# Substitutions in a nanobody against a Sphingomonas DUF892 family protein

The target, a DUF892 family protein from Sphingomonas: MSQLATTPLDLFILALQDLHDGECAWTDRVPGIAERIEDERLAAALQSATGQGRERADRLAAIATALRVDIAGAENIWLRAILEDAHRDTTMIEQGPLLDIALIGAFRKGVQADRVSYETAIALARSLGLGDAERAMTLSRDQLTGTDETLAGLLQEIAARSVLPAESR

The starting nanobody, numbered sequentially along its chain: EVQLLESGGGLVQPGGSLRLSCAASGRGFIILYMAWFRQAPGKERELVSEIRPFGQIKYADSVKGRFTISRDNSKNTLYLQMNSLKPEDTAVYYCNALVVYRGVLGDYWGQGTLVTVSS

In silico complex, binder last:
Amino acid sequence: MSQLATTPLDLFILALQDLHDGECAWTDRVPGIAERIEDERLAAALQSATGQGRERADRLAAIATALRVDIAGAENIWLRAILEDAHRDTTMIEQGPLLDIALIGAFRKGVQADRVSYETAIALARSLGLGDAERAMTLSRDQLTGTDETLAGLLQEIAARSVLPAESR
Amino acid sequence: EVQLLESGGGLVQPGGSLRLSCAASGRGFIILYMAWFRQAPGKERELVSEIRPFGQIKYADSVKGRFTISRDNSKNTLYLQMNSLKPEDTAVYYCNALVVYRGVLGDYWGQGTLVTVSS
């Protein structure tokens, strides 16, 4: 973007582009990070979440098409940094339950950041009378809520397993 | 129930100027995008100029430097200042808007205003 946002529509387009970049970054990066996951249920949950992220990106692109605007144009700095931190965890933590726990924490931060951004975009869509966009983004926000709930449950289960007695070698 | 009405067309000599207006009327609508198109006899309708989000303005190459688009949001009115007119600019000029009305996104067109540039 070479010009400042000065209208609610401008801000909505910026939000749309930022969300889309974030969903693309997620779907591009999470599979590689997830290869280091030990717990099969967590791996399956992230695979499902990646598929949902692709669906969300498609919904955002459809909104941009309806508005006759380019979906490209913004970079989601926050989500990209969260994903970089998650990658860094894979180089600092031994593969196993502790890495799985750390990665859940990182991914939940990303999910929550995404949800907050969707709430802002939904409010703008409502104010602009963009009913189809509002409904599509609400579906996306609700998917993120479900993903966070799944990851929270897995955190509890995996953390409980990571407390084991000292073992003979 | 959104209506677009163009005005300001007419006959002008080469090198002359005209100012077109497009007033949007009705209630309960939000205009997202406005543009001018034109259609010469026997030709397809072509984009002349548009105001895009972030205040980005685009012009067809054939009118750059001669035409200026502007918008008065308080009056829901789009303008096209046409200077240094050429016979090739002869066309019916149409106002186009992308509008949200009662939650439905729609593409609206005016009836057109004729511009004739001749010696």
């Amino acid at each position: 973007m070479s010009q400042l946002a000065t209208t609610p529509l401008d801000l909505f387009i910026l939000a749309l582009q930022d969300l889309h970049d974030g969903e693309c970054a997620w779907t591009d990066r999470v599979p590689g990070i997830a290869e280091r996951i030990e717990d099969e249920r967590l791996a399956a949950a992230l695979q499902s979440a990646t598929g949902q992220g692709r669906e969300r990106a498609d919904r955002l692109a459809a909104i941009a098409t309806a508005l006759r605007v380019d979906i490209a144009g913004a970079e989601n700095i926050w989500l990209r940094a969260i994903l970089e931190d998650a990658h860094r965890d894979t180089t600092m933590i031994e593969q196993g339950p502790l890495l799985d726990i750390a990665l859940i924490g990182a991914f939940r931060k990303g999910v929550q950041a995404d949800r907050v951004s969707y709430e802002t975009a939904i409010a703008l869509a409502r104010s602009l009378g963009l009913g189809d966009a509002e409904r599509a983004m609400t579906l996306s926000r609700d998917q993120l809520t479900g993903t966070d709930e799944t990851l929270a449950g897995l955190l509890q289960e995996i953390a409980a397993r990571s407390v084991l007695p000292a073992e003979s070698r | 129930e959104v209506q677009l009405l163009e005005s300001g067309g007419g006959l002008v000599q080469p090198g002359g100027s005209l100012r077109l207006s497009c007033a949007a009327s009705g209630r309960g609508f939000i205009i997202l995008y406005m543009a001018w198109f034109r259609q010469a006899p026997g030709k397809e309708r072509e984009l002349v100029s548009e105001i895009r989000p972030f205040g980005q303005i685009k012009y067809a190459d054939s009118v750059k430097g001669r035409f200026t688009i502007s918008r008065d949001n308080s009056k829901n009115t789009l303008y096209l200042q046409m200077n240094s007119l050429k016979p090739e600019d002869t066309a019916v000029y149409y106002c186009n808007a992308l509008v949200v009305y009662r939650g439905v996104l729609g593409d609206y067109w005016g009836q057109g205003t004729l511009v004739t540039v001749s010696s």

Every structure and every change in binding described here comes from computation, not from experiment.

## I30->L and G103->D

What happens with leucine in the binder's CDR1 and aspartate in its CDR3?

Result: A predicted gain, and both are kept. The starting design has no reliable pose, whereas the mutant docks with L30 grazing target L128 and D103 against target G129. Either substitution could be responsible.

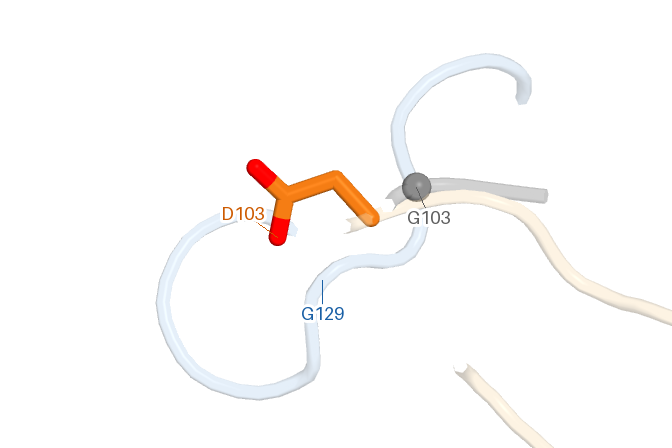
G103->D near target G129, with the old side chain gray, the new one orange and target residues blue. Only one of the repeated predictions is pictured each time, with dashes for its possible hydrogen bonds; only those that persist from model to model count as bonds in the text.

## L98->Y and V100->H

Can CDR3 take two larger, more polar side chains?

Result: The predicted loss is large. Binder L98 lies against target L67 and R68, and V100 against target G129, but the mutant cannot be placed reliably. Neither substitution is kept.

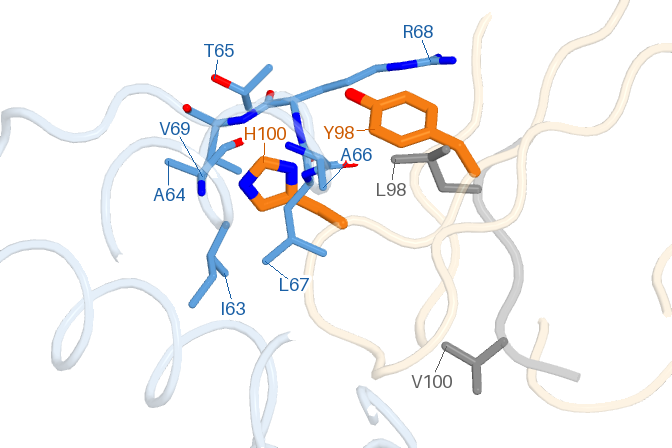
L98->Y and V100->H laid onto the earlier pose, near target A66, L67 and R68.

## K58->N and L98->Y

What if the same tyrosine comes with a CDR2 substitution?

Result: This pair is computed to be unfavorable and is dropped. Binder K58 has no lasting target contact to lose, yet the pose again becomes uncertain. Suspicion falls on Y98 in this background, though it is never tested alone.

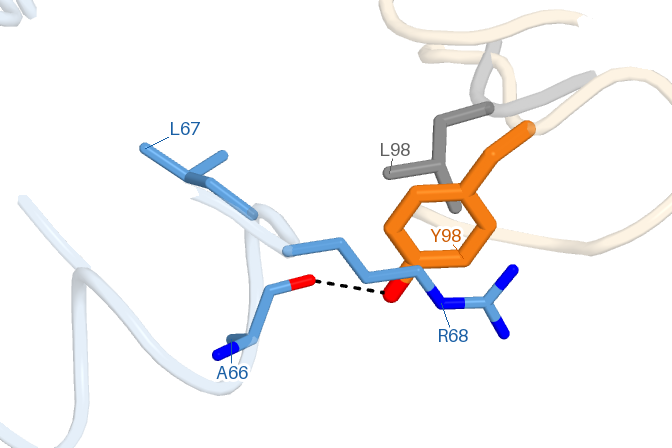
L98->Y beside target A66, L67 and R68.

## G55->Y and D103->N

How does the binder respond to a ring in CDR2 and one less charge in CDR3?

Result: The mutant shows a predicted gain and becomes the best design so far. Position 55 makes no steady contact before or after, and N103 rests on target G129 as D103 does. The contacts leave the gain unexplained.

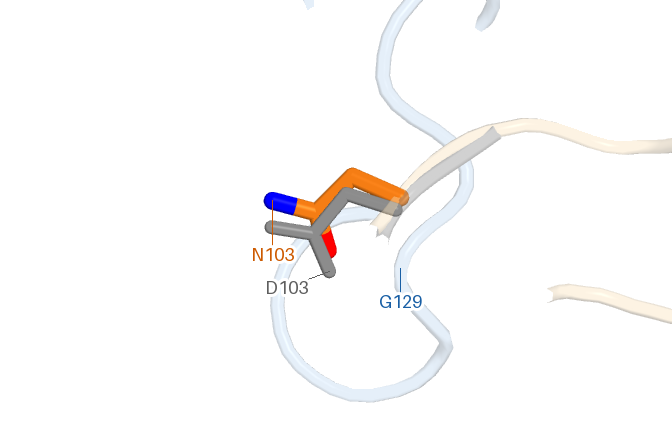
D103->N beside target G129.

## R52->H and N96->G

What follows from changing two binder residues that hydrogen-bond to target R68?

Result: A large predicted loss, so both are discarded. Binder R52 bonds to the backbone of R68, and N96 also bonds to that residue. Histidine is shorter than arginine and glycine has no side chain, which may be why the mutant finds no dependable pose.

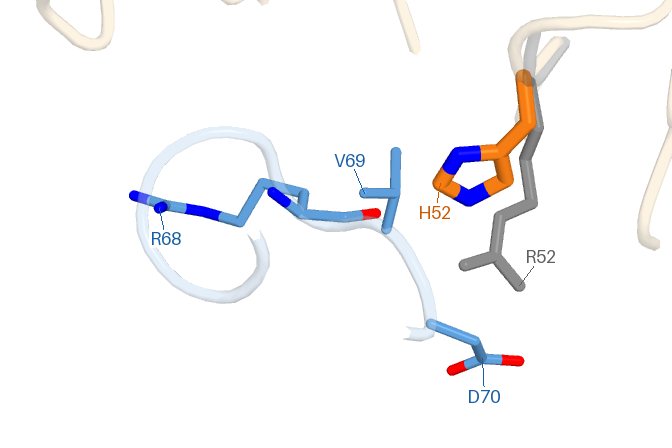
R52->H near target R68, V69 and D70.

## Y55->L and Q56->T

Do smaller side chains suit this stretch of CDR2?

Result: They are computed to be favorable, and both carry forward. Position 55 still makes no steady contact. Where binder Q56 only leans on target Q3, T56 hydrogen-bonds to it, a plausible source of the gain.

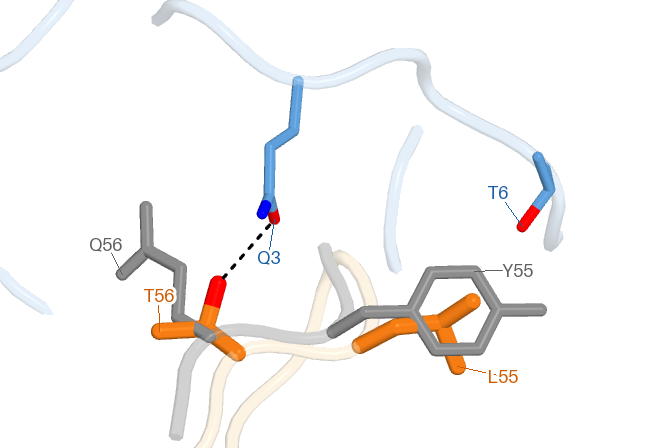
Y55->L and Q56->T near target Q3 and T6.

## T56->L, N96->D and L98->H

Could an acid at binder position 96 pair with target R68, with two other substitutions alongside?

Result: The mutant gives a predicted loss and is set aside. D96 forms no salt bridge and gives up the hydrogen bond of N96. H98 only brushes R68 and leaves target L67, while L56 touches target Q3 without a hydrogen bond. New packing by binder L30 and L32 apparently does not compensate.

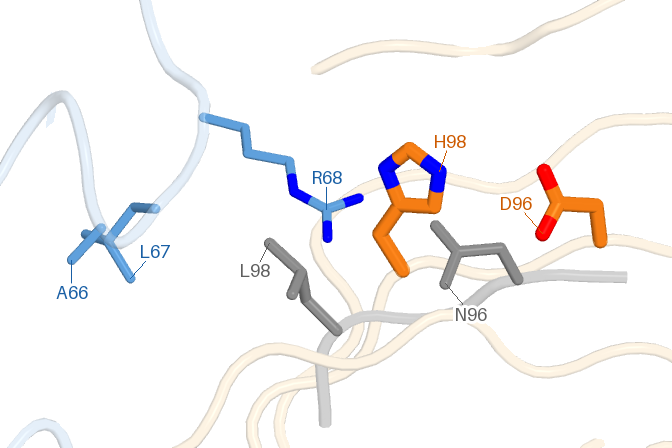
N96->D and L98->H near target A66, L67 and R68.

## L55->S and V100->H

How do serine in CDR2 and histidine in CDR3 fare together?

Result: They are computed to be unfavorable, and neither stays. S55 grazes target T6, and H100 lies on target L130, whereas V100 lies on G129. Binder L30 and L32 gain packing, but Y33 and N96 let go of target R68, and L98 of target L67. Weakening that patch may be the cost.

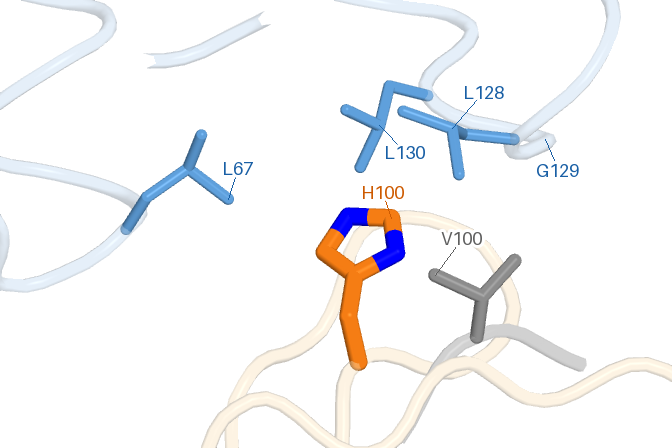
V100->H near target L128, G129 and L130.

## L32->I, L98->Y and N103->D

What do tyrosine at 98 and aspartate at 103 do in the present binder, together with isoleucine at 32?

Result: A predicted gain makes this the best design so far. I32 keeps target L9 and also reaches L67. Y98 retains the packing on target L67 and R68 and adds a hydrogen bond to the backbone of A66. D103 forms a salt bridge with target R135, despite the like charge of target D132 nearby.

Binder Y33 now hydrogen-bonds to R68 in place of N96, and L30 packs on target L128 and L130. No substitution earns sole credit, but the earlier losses with Y98 evidently depend on its company.

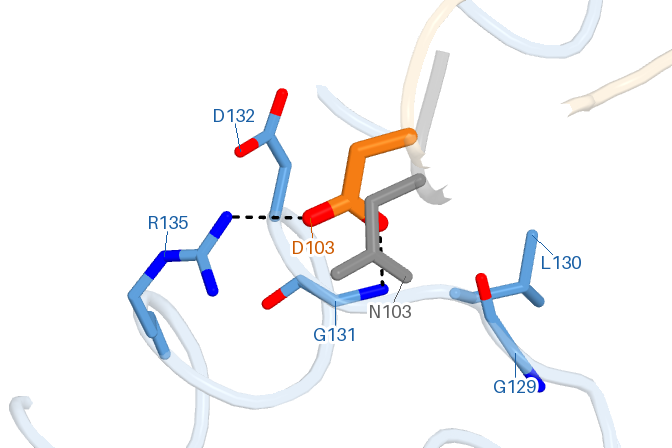
N103->D near target G131, D132 and R135, with the old binder laid onto the new pose.

## I32->V and F54->Y

What comes of removing a carbon in CDR1 and adding a hydroxyl in CDR2?

Result: The outcome is a predicted loss, and the pair is dropped. V32 scarcely reaches target L9 and L67. Binder F54 nestles among target Q3, L4, A5, D10, I13 and L14; Y54 adds a hydrogen bond to the backbone of D10 but loses L14. Poorer hydrophobic packing at either position could be the cause.

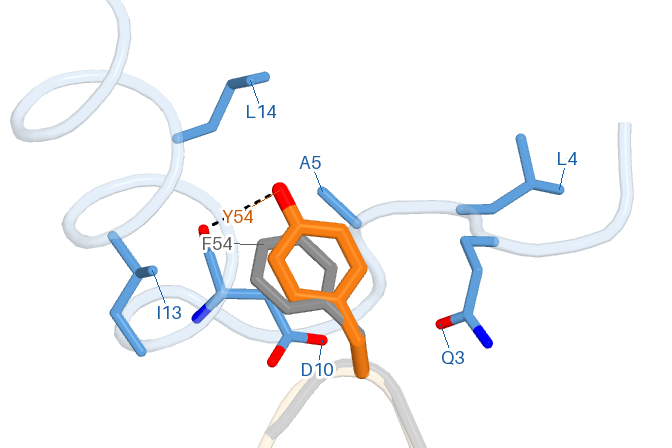
F54->Y among target Q3, L4, A5, D10, I13 and L14.

## P53->N and F54->I

Can asparagine and isoleucine stand in for the proline and ring of CDR2?

Result: A large loss is predicted, so P53 and F54 remain. N53 still touches target I13, but I54 loses target L4, A5 and I13. The smaller side chain probably underfills the site, and removing proline may loosen the loop.

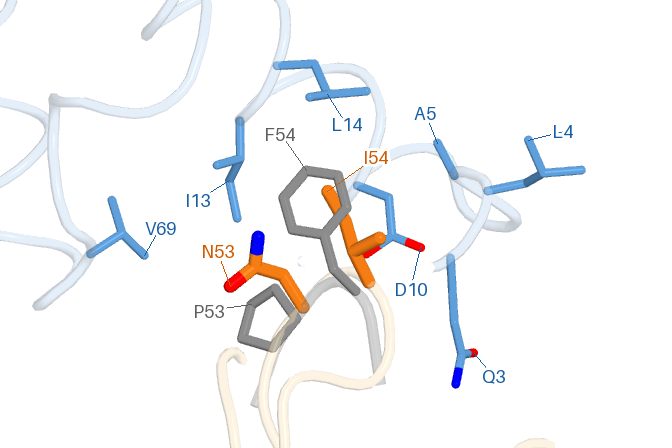
P53->N and F54->I near target L4, A5, D10, I13 and L14.

## L30->Y and F54->W

Is there room for more bulk at binder positions 30 and 54?

Result: Predicted binding is essentially unchanged, and the mutant is not adopted. Y30 trades target L130 for L9. W54 covers most of the same site as F54, losing target I13 but adding hydrogen bonds to Q3 and D10. A larger ring seems tolerated, although opposing effects could cancel.

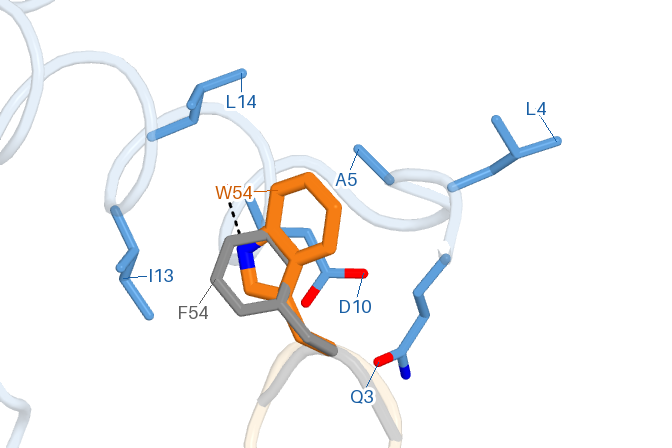
F54->W among target Q3, L4, A5, D10, I13 and L14.

## Y33->F, F54->N and Y98->W

What happens when three of the binder's aromatic residues change at once?

Result: The combination is computed to be strongly unfavorable and is discarded. W98 preserves the contacts of Y98. F33, lacking a hydroxyl, loses the hydrogen bond to target R68, and N54 holds only target D10. The vacated hydrophobic site is the likeliest cause.

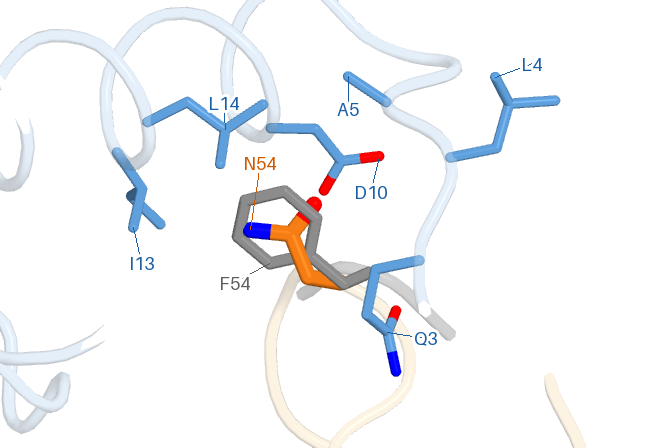
F54->N near target D10, I13 and L14.

## I31->V and I32->P

How does CDR1 take valine and proline in place of two isoleucines?

Result: They bring a large predicted loss and are not kept. V31 loses a faint contact with target L9, and P32 hardly meets L9 or L67. Binder Y33 also comes away from target R68, suggesting that proline reshapes the loop.

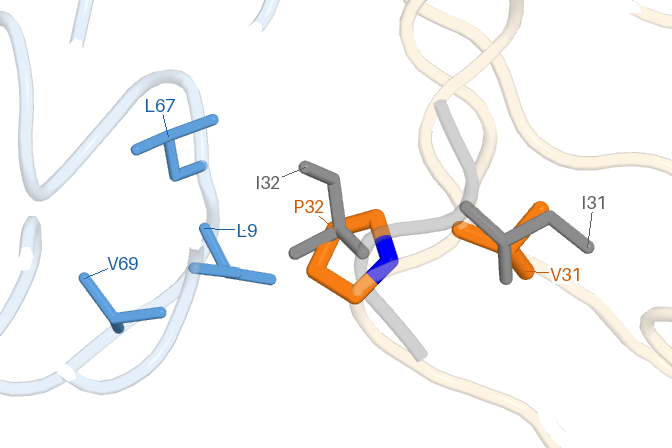
I31->V and I32->P near target L9, L67 and V69.

## P53->Y and Y98->R

What about tyrosine in CDR2 and a positive charge in CDR3?

Result: Here the computed loss is large, and the pair is dropped. Binder P53 packs on target I13 and Y98 on target L67 and R68, but the mutant has no trustworthy pose. Y53 may crowd its site, and R98 may repel R68.

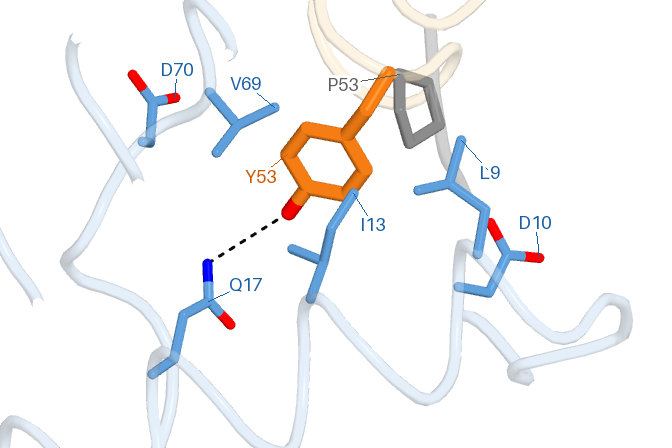
P53->Y near target L9, D10, I13 and Q17.

## I32->V and F54->V

Does valine serve at both of these hydrophobic binder positions?

Result: A predicted loss leaves the best design so far in place. V32 again barely reaches target L9 and L67, and V54 keeps only target D10 and L14. New contacts from binder P53, L55 and D103 apparently cannot replace that packing.

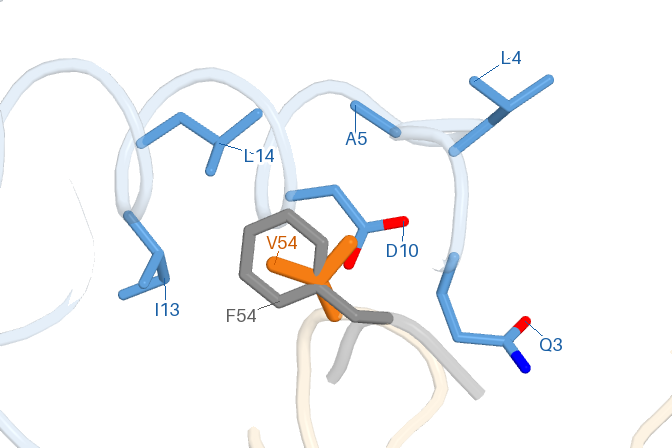
F54->V near target D10, I13 and L14.

## V99->A and L105->F

What if one CDR3 side chain shrinks while another grows?

Result: The pair is computed to be favorable and is kept. Position 99 has no steady target contact either way. F105 lies on target A66 and L67 as L105 does, perhaps covering them more fully. Binder D103 also gains packing and a hydrogen bond with target D132, the latter to its backbone.

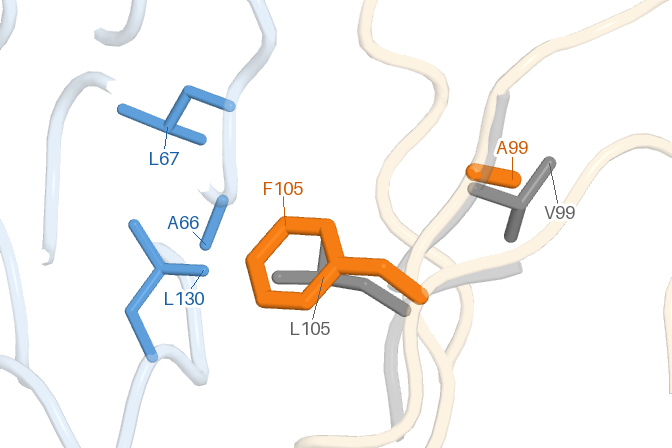
V99->A and L105->F near target A66, L67 and L130.

## R52->F and D103->N

What is the effect of neutralizing two charged binder residues?

Result: The mutant shows a predicted loss and is set aside. F52 cannot make the hydrogen bond from R52 to the backbone of target R68. N103 keeps its contacts with target G131 and D132 but loses the salt bridge to R135. Either missing interaction could matter.

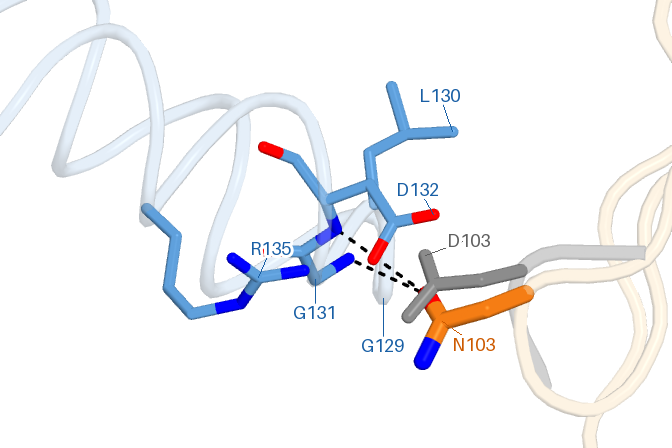
D103->N near target G131, D132 and R135.

## What this target wants from a binder

The best design overall carries I30->L, L32->I, G55->L, Q56->T, L98->Y, V99->A, G103->D and L105->F. It has a confident modelled interface and a large predicted gain over the start.

Its sequence: EVQLLESGGGLVQPGGSLRLSCAASGRGFLIIYMAWFRQAPGKERELVSEIRPFLTIKYADSVKGRFTISRDNSKNTLYLQMNSLKPEDTAVYYCNAYAVYRDVFGDYWGQGTLVTVSS

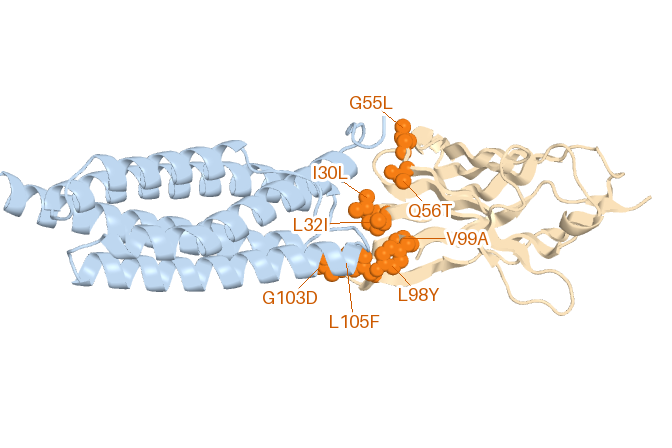
The whole final complex, with the target pale blue, the binder pale orange and side chains that differ from the start as orange spheres.

The predictions favor a large aromatic residue at binder position 54, filling the site from target Q3 to L14, with P53 beside it on target I13. They also favor hydrophobic cover from binder I32 on target L9 and L67, F105 on A66 and L67, and L30 and V100 around L128 and L130.

Target R68 is the polar hub: binder Y33 and R52 hydrogen-bond to it, D107 forms a salt bridge with it, and Y98 packs against it while bonding to the backbone of target A66. In the final pose, an acid at binder position 103 pairs with target R135. Binder positions 55, 56 and 99 make no steady contact in that pose.

The predictions disfavor mutants with small or non-aromatic residues at binder position 54, valine or proline at 32, a replacement for P53 or R52, or histidine at 100. Since substitutions always come in groups, these preferences are inferences, and as Y98 shows, they can shift with the rest of the binder.